# Mutating a nanobody against V-type ATP synthase subunit F

The target is subunit F of the V-type ATP synthase from Thermoprotei, or possibly one domain of it.

Target sequence: MLQIVIIGEKETVTTFATLGVRGVIVNSADEMYKELLENAKKEDIGLILLSEAFSRKIRDKINNFRLKNPIPIILEVPSRLTKEKVYFDYKDIIKKSMGVKI

Its binding site combines hydrophobic strands, a proline-rich loop and flanking helices that carry charged residues. The binder is a nanobody, numbered sequentially rather than by an antibody scheme.

Starting binder sequence: QVQLQESGGGLVQAGGSLRLSCAGSGRTSDAALTAWFRQAPGKEREFVSSIFWKFGIEVYRDSVKGRFTIARDNAANAVYLQMNSLKPEDTAVYYCAAATSKNKYAYWGQGTQVTVSS

Backbone model:
């Protein structure tokens, strides 16, 4: 089963938790990148969501990661989304990703 | 044995469009992910876009988001990169690659030249 993780500020992580997504709360872009690398080592994680509040500051690092690492898939998500917006925009991606093995 | 072949490159004026194709030879798509990379002379290869076959999850480098679209065609066993609003800085050899595991891109095409004139 493919696992999914959201890395971001408390508000974004808490909002995605309403869809059952595990979260890592970080307070800086440097912390986000550290957590990206640590979670990418885990065999069962296939999708990592990053809040744009921090990821916008480290896009060069994220793109270098993508060059070398096909999986996990790294998606940036907007910060400060409402619970309704997260539900309508991300529910299907999250369900598909969590329900299918690679 | 998986083989990938790019096509659709060429010379185009700034603001123009090109559609690159990445076709798999002799194989159904068992690859988890297909990606496009590019490399300009004297520069390091860089990630452009990827698509996760099973879910259709699309990823884009920030500098091409909104201008490039990656899509798959299961009937043709192909992945396309539609490149719109091309800029001179998009000039590069474009490569497609496929991964069946998390550790590396195991299969690569030979590349197709894209040249965007001002």

Initially, the binder's CDR2 loop covers target Ile73, Leu75 and residues from Lys96 to Ile102. CDR1 and CDR3 meet at target Pro70, while the framework lies along the target helix bearing Arg59, Asn63, Arg66 and Leu67.

All structures and binding outcomes here are computed predictions, not measurements. Each mutant is compared with its parent, the best design so far.

## p.Phe52Pro

Honestly, the p.Phe52Pro mutant looks like an improvement in predicted binding. In CDR2, phenylalanine touches target Ile73 and Ile102, whereas proline keeps only Ile73. Its neighbors adjust: binder Phe55 trades target Lys96 for Leu2 and Ile73, and binder Ile57 reaches target Leu47. The smaller, rigid ring may help the loop settle onto this hydrophobic patch. This mutant becomes the parent.

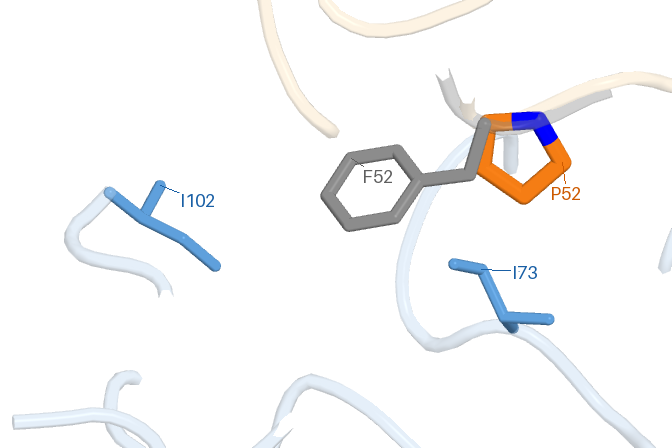
The p.Phe52Pro mutation beside target Ile73 and Ile102, with the old side chain gray, the new one orange and target residues blue. Here and below, any dashes link polar atoms that lie close in one sampled model; the text goes by what most predictions agree on, which may be fewer bonds.

## p.Lys102Arg

The p.Lys102Arg variant looks, in prediction, like neither a better nor a worse binder than the parent. This CDR3 position keeps target Ile71 and gains hydrogen bonds to the target backbone at Glu43 and Ile45. However, binder Ile57 and Val59 lose target Leu47 and Arg66, respectively, which may cancel the gain. Lysine stays.

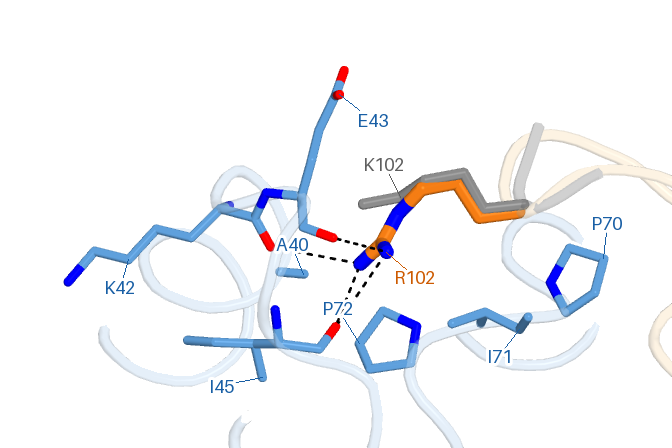
The p.Lys102Arg mutation with target Glu43, Ile45 and Ile71.

## p.Lys54Ala, p.Gly56Asp and p.Lys102Arg

If p.Lys54Ala, p.Gly56Asp and p.Lys102Arg were made, predicted binding would be severely compromised. In CDR2, Ala54 gives up lysine's contact with target Val100, and Asp56 finds no stable partner. In CDR3, Arg102 hydrogen bonds extensively to the target backbone, but the binder shifts and its Phe37 leaves target Leu67. Extra hydrogen bonds need not improve an interface, and the parent stays.

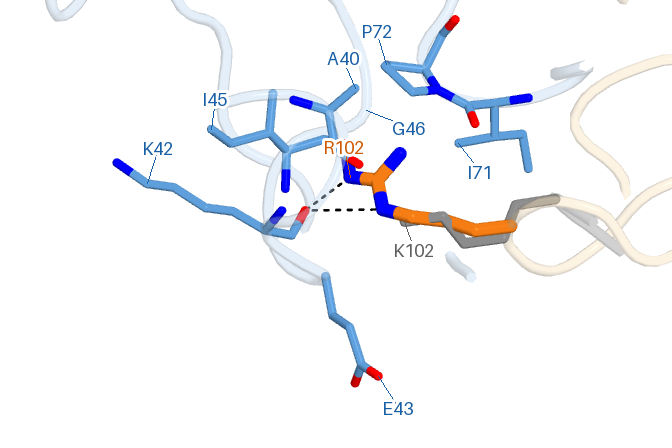
The p.Lys102Arg mutation with target Ala40, Lys42, Ile45 and Ile71.

## p.Lys54Trp, p.Phe55Tyr and p.Tyr105Arg

Given p.Lys54Trp, p.Phe55Tyr and p.Tyr105Arg, the mutant is expected to fall far short of the parent in binding. In the parent, CDR2 Lys54 and Phe55 both touch target Val100, and CDR3 Tyr105 rests on target Pro70. The mutant cannot be placed reliably, so its contacts are unknown and no single mutation takes the blame. All are dropped.

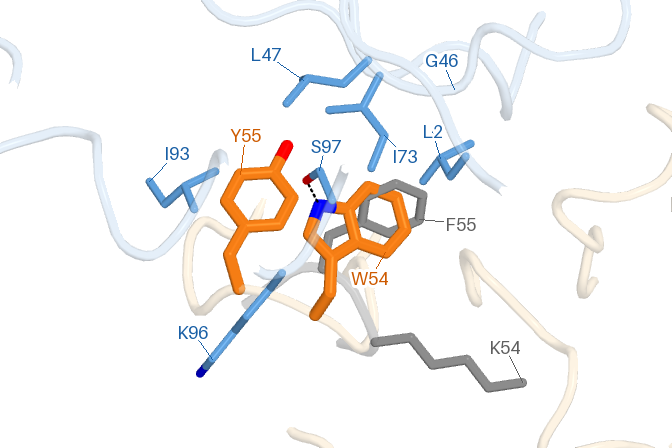
The p.Phe55Tyr and p.Lys54Trp mutations with target Leu2, Ile73, Lys96 and Ser97.

## p.Leu33Ile, p.Lys104Met and p.Tyr105Trp

With p.Leu33Ile, p.Lys104Met and p.Tyr105Trp, the binder is expected to bind much less tightly. CDR1 Leu33 and CDR3 Tyr105 originally lie against target Pro70, which binder Lys104 just grazes. Altered branching and a larger ring may spoil that fit, although no dependable arrangement emerges to confirm it. The parent stays.

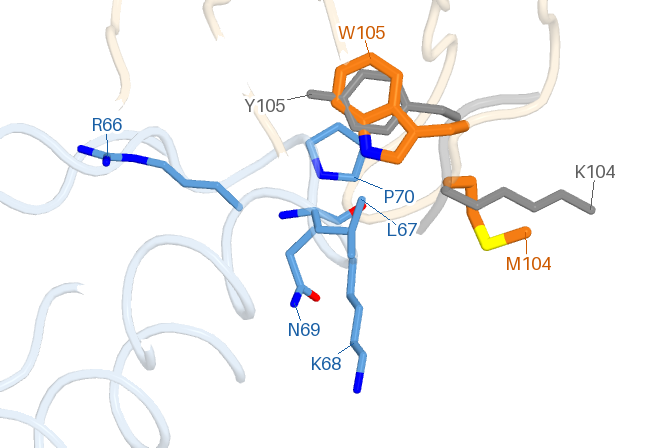
The p.Tyr105Trp and p.Lys104Met mutations, overlaid on the parent's pose, near target Leu67, Lys68 and Pro70.

## p.Lys54Ala

Honestly, the p.Lys54Ala mutant looks like a step backward in predicted binding. Alanine in CDR2 still touches target Val100, as lysine does, and binder Lys102 even gains a hydrogen bond to the backbone of target Ala40. The contacts do not explain the loss. Lysine is retained.

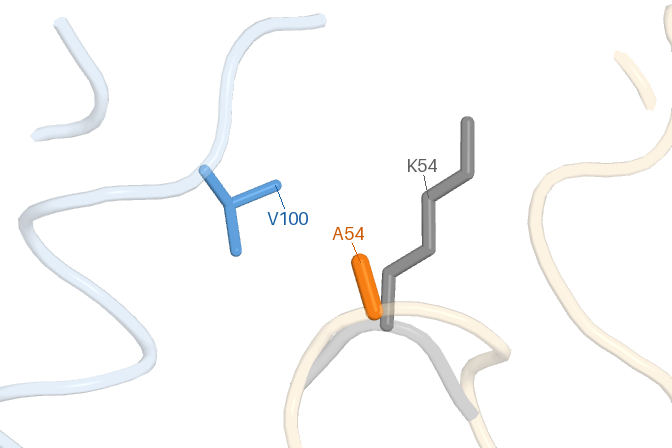
The p.Lys54Ala mutation beside target Val100.

## p.Val59Lys

The p.Val59Lys variant looks like a far worse binder than the parent in the prediction. CDR2 Val59 sits against target Arg66, so lysine would bring a longer, positive side chain toward another positive residue. Repulsion or crowding is plausible, though the mutant's placement is uncertain. Valine stays.

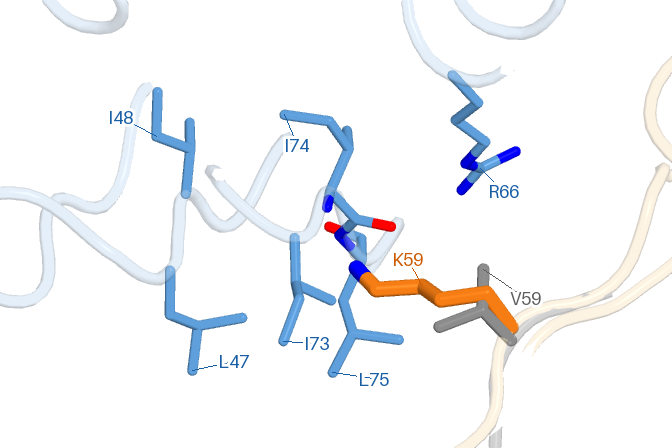
The p.Val59Lys mutation, overlaid on the parent's pose, near target Arg66, Ile73 and Leu75.

## p.Phe55Leu, p.Ala99Ser and p.Ser101Gly

If p.Phe55Leu, p.Ala99Ser and p.Ser101Gly were made, predicted binding would be essentially untouched. CDR2 Leu55 keeps target Ile73, Ser97 and Val100 while losing Leu2 and Ile71. In CDR3, Ser99 still meets target Pro70, and Gly101 gives up only a marginal contact. An aromatic ring at binder position 55 seems dispensable, but the mutant is not adopted.

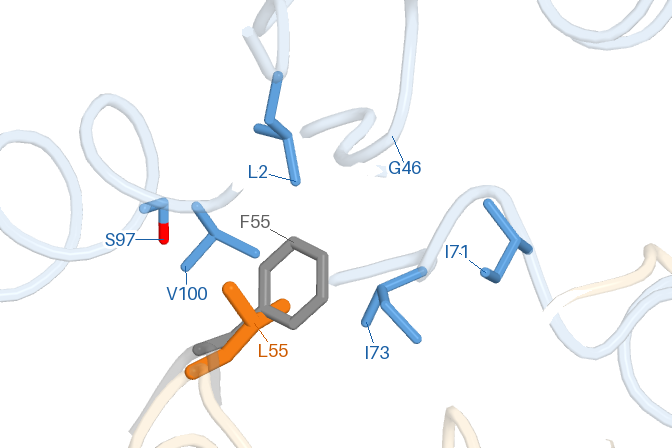
The p.Phe55Leu mutation with target Leu2, Ile73, Ser97 and Val100.

## p.Pro52Val, p.Phe55Tyr and p.Gly56Val

Given p.Pro52Val, p.Phe55Tyr and p.Gly56Val, all in CDR2, the mutant is expected to fall short of the parent in binding. Binder Val52 keeps target Ile73, and binder Val56 makes no lasting contact. Binder Tyr55 leaves target Leu2, Ile71 and Ile73 and touches Lys96 and Val100, perhaps because its hydroxyl is costly to bury. The parent stays.

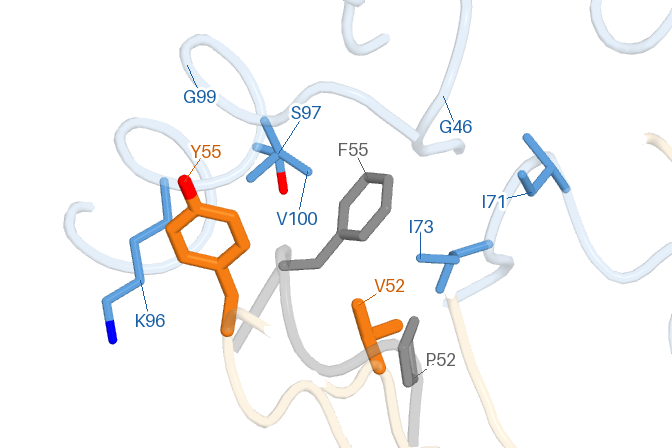
The p.Phe55Tyr and p.Pro52Val mutations with target Ile73, Lys96 and Val100.

## p.Phe55Ile, p.Asn103Arg and p.Tyr105Met

With p.Phe55Ile, p.Asn103Arg and p.Tyr105Met, the binder is expected to bind less tightly. CDR2 Ile55 retains only target Leu2 and Val100. In CDR3, Met105 loses target Pro70 and Arg103 merely brushes target Glu43. New salt bridges, from binder Asp62 and Lys65 to target Arg59 and Glu52, apparently cannot repay the lost packing. These mutations are dropped.

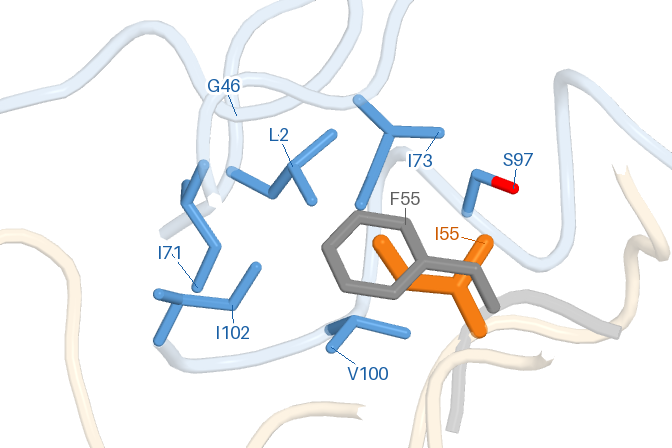
The p.Phe55Ile mutation with target Leu2, Ile73 and Val100.

## p.Phe55Trp, p.Ser101Arg and p.Tyr105Asp

Honestly, the mutant with p.Phe55Trp, p.Ser101Arg and p.Tyr105Asp looks like a large step backward in predicted binding. It enlarges the CDR2 side chain facing target Ile73 and puts charges in CDR3 where the parent meets nonpolar target Pro70. Either could hurt, but there is no trustworthy complex to inspect. The parent stays.

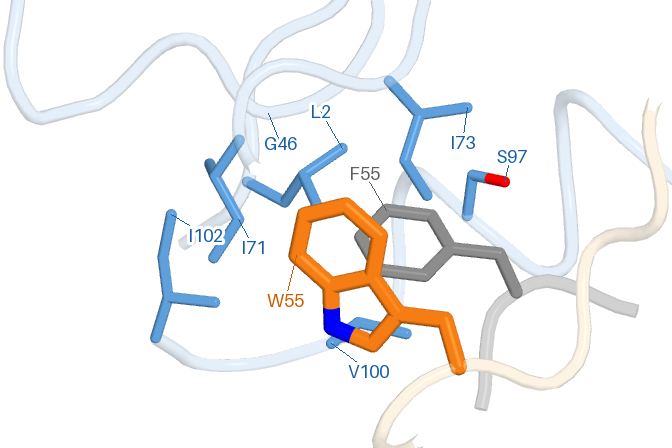
The p.Phe55Trp mutation with target Leu2, Ile71, Ile73 and Val100.

## p.Tyr105Arg

The p.Tyr105Arg variant is predicted to be a far worse binder than the parent. This CDR3 mutation alone leaves the binder without a reliable placement. Aromatic rings stack well against proline, so tyrosine probably gives target Pro70 a surface that flexible, charged arginine cannot replace. Tyrosine stays.

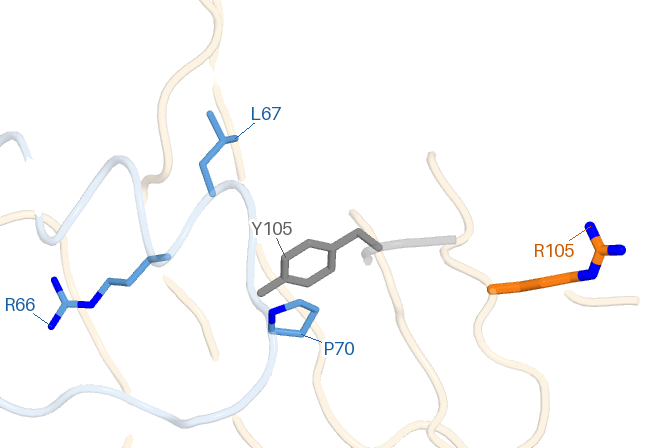
The p.Tyr105Arg mutation, overlaid on the parent's pose, near target Arg66, Leu67 and Pro70.

## p.Phe55Leu, p.Ile57Arg and p.Glu58Asp

If p.Phe55Leu, p.Ile57Arg and p.Glu58Asp were made in CDR2, predicted binding would be improved. Binder Leu55 keeps phenylalanine's partners and adds target Gly46. Binder Arg57 loses target Leu47 but still lies against Leu75 and Ile93, presumably using its hydrocarbon stem. Binder position 58 has no steady partner before or after.

Elsewhere, the backbone of binder Gly56 gains a hydrogen bond to target Ser97, and binder Lys102 gains one to the backbone of target Ile45. Binder Asp62 exchanges its hydrogen bond with target Asn63 for a salt bridge to Arg59. The whole interface may be better seated, but no single mutation can be credited. This mutant becomes the parent.

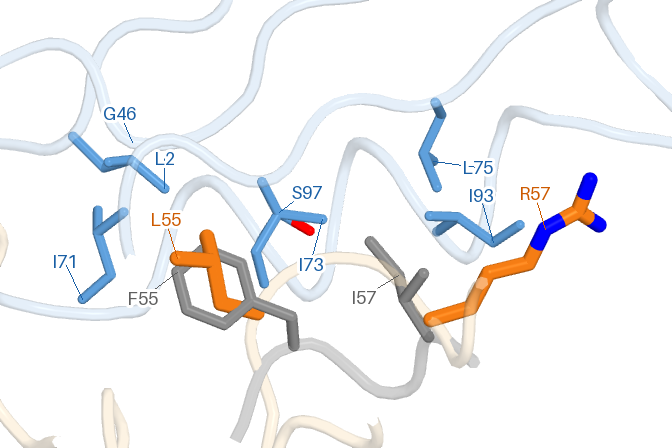
The p.Phe55Leu and p.Ile57Arg mutations with target Gly46, Ile73, Leu75 and Ile93.

## p.Leu55Ile, p.Gly56Leu and p.Tyr105Arg

Given p.Leu55Ile, p.Gly56Leu and p.Tyr105Arg, the mutant is expected to fall far short of its new parent in binding. It alters CDR2 where the parent meets target Ile73 and Ser97, and its own contacts are uncertain. The CDR3 arginine, already damaging alone, could account for the result, so we learn little about the other mutations. None is kept.

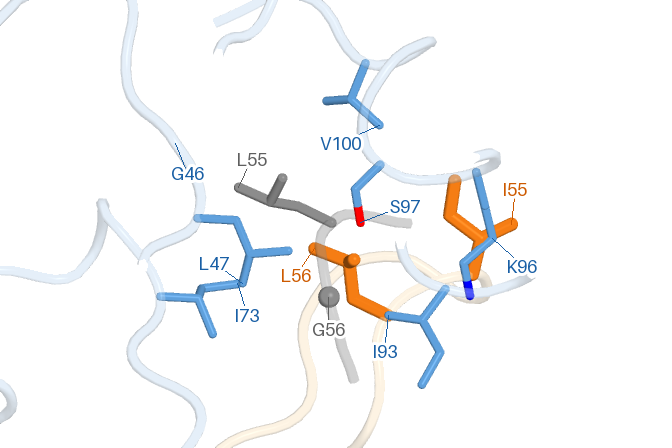
The p.Leu55Ile and p.Gly56Leu mutations, overlaid on the parent's pose, near target Ile73, Ser97 and Val100.

## p.Pro52Ser

With p.Pro52Ser, the binder is expected to bind much less tightly. Serine scarcely reaches target Ile73, where proline rests, and binder Leu55 loses target Gly46, Ile73 and Val100 while gaining Lys96. Small size alone thus seems insufficient: proline's rigidity and nonpolar ring probably help position the rest of CDR2. Proline stays.

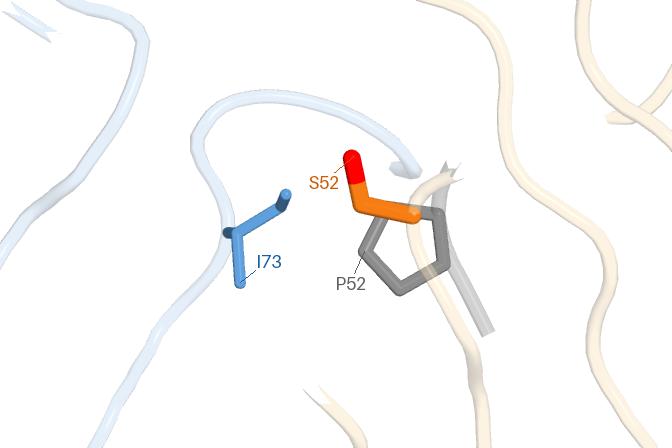
The p.Pro52Ser mutation beside target Ile73.

## p.Gly56Leu, p.Val59Ile and p.Tyr105Leu

Honestly, the mutant with p.Gly56Leu, p.Val59Ile and p.Tyr105Leu looks like a major step backward in predicted binding. It adds CDR2 bulk near target Ser97 and Arg66 and removes the CDR3 ring from target Pro70. No credible arrangement results, so crowding and lost stacking both remain possible causes. The parent stays.

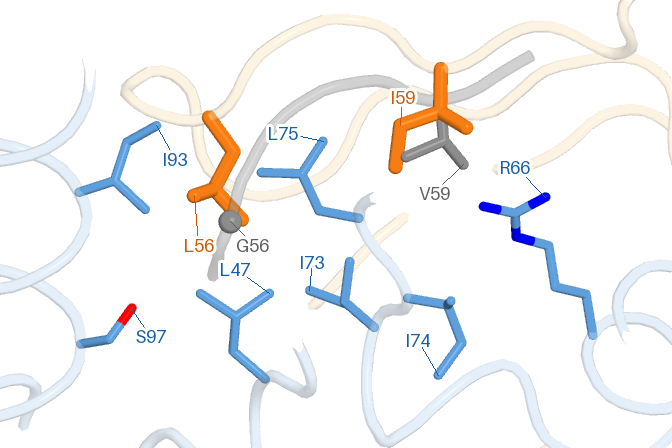
The p.Gly56Leu and p.Val59Ile mutations with target Arg66, Leu75 and Ser97.

## p.Gly56Pro, p.Lys102Leu and p.Asn103Glu

The variant with p.Gly56Pro, p.Lys102Leu and p.Asn103Glu looks, as modelled, like a far worse binder than the parent. Proline restricts the CDR2 backbone where glycine bonds to target Ser97. In CDR3, leucine cannot reproduce lysine's hydrogen bonds to the target backbone, while binder Asn103 has only glancing contacts to lose. These explanations are tentative because the mutant's placement is unresolved. It is discarded.

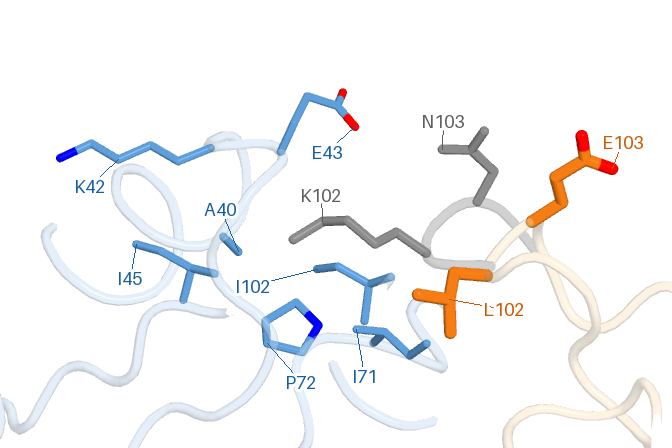
The p.Lys102Leu and p.Asn103Glu mutations, overlaid on the parent's pose, near target Ala40, Lys42, Glu43 and Ile45.

## p.Asp30Asn, p.Ser101Leu and p.Tyr105Ser

If p.Asp30Asn, p.Ser101Leu and p.Tyr105Ser were made, predicted binding would be badly compromised. CDR1 Asp30 and CDR3 Ser101 only skim the target in the parent. Removing the binder's tyrosine from target Pro70 is therefore the likeliest cause, although the mutant gives no reliable structure to check. The parent stays.

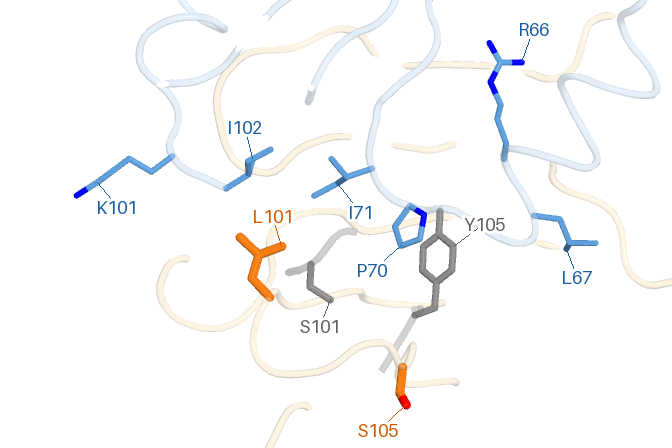
The p.Ser101Leu and p.Tyr105Ser mutations, overlaid on the parent's pose, near target Leu67, Pro70 and Ile71.

## p.Lys54Ala in the current parent

Given p.Lys54Ala, the mutant is expected to fall far short of this parent in binding. CDR2 Lys54 only brushes target Lys96, Ser97 and Val100, yet with alanine no convincing complex forms. Again the contacts offer no explanation, though an effect on loop shape or charge is conceivable. Lysine stays.

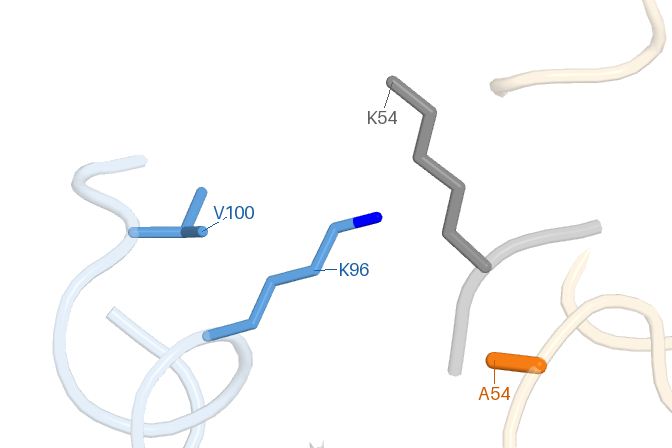
The p.Lys54Ala mutation with target Lys96 and Val100.

## The resulting design

The best design carries p.Phe52Pro, p.Phe55Leu, p.Ile57Arg and p.Glu58Asp. Its predicted binding is far better than that of the starting binder, and its interface is modelled with confidence.

Final binder sequence: QVQLQESGGGLVQAGGSLRLSCAGSGRTSDAALTAWFRQAPGKEREFVSSIPWKLGRDVYRDSVKGRFTIARDNAANAVYLQMNSLKPEDTAVYYCAAATSKNKYAYWGQGTQVTVSS

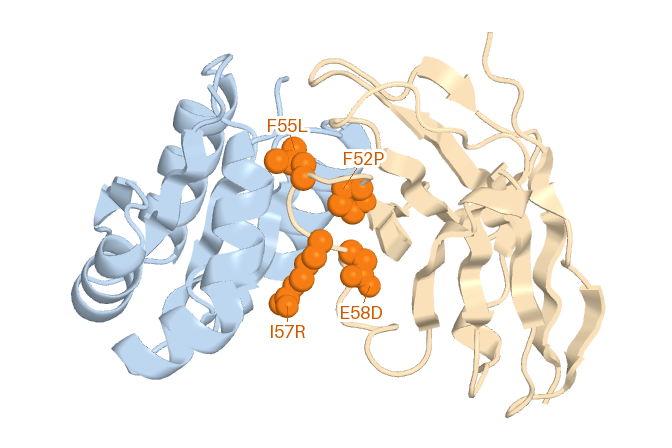
The final complex, with the target pale blue, the binder pale orange and side chains that differ from the start as orange spheres.

## What this target wants

In CDR2, the predictions favor a close nonpolar fit around target Ile73, with a compact, rigid proline at binder position 52 and leucine at 55, where phenylalanine also serves. Binder Gly56 offers its backbone to target Ser97, and binder Arg57 covers target Leu75 and Ile93, although it is tested only alongside binder Leu55 and Asp58.

In CDR3, they favor Tyr105 against target Pro70, and a long, positive hydrogen bond donor at binder position 102 for the target backbone from Ala40 to Ile45. Along the helix, the favored design keeps binder Phe37 and Arg45 on target Leu67, binder Phe47 and Val59 on target Arg66, and acidic binder Asp62 paired with target Arg59.

The predictions disfavor binder Ser52, Ala54, Lys59 and Arg105, each tested alone. Every other replacement of binder Tyr105, every replacement of Gly56, and tyrosine, tryptophan or isoleucine at 55 also fare poorly, but only combinations test them, so those warnings are less certain.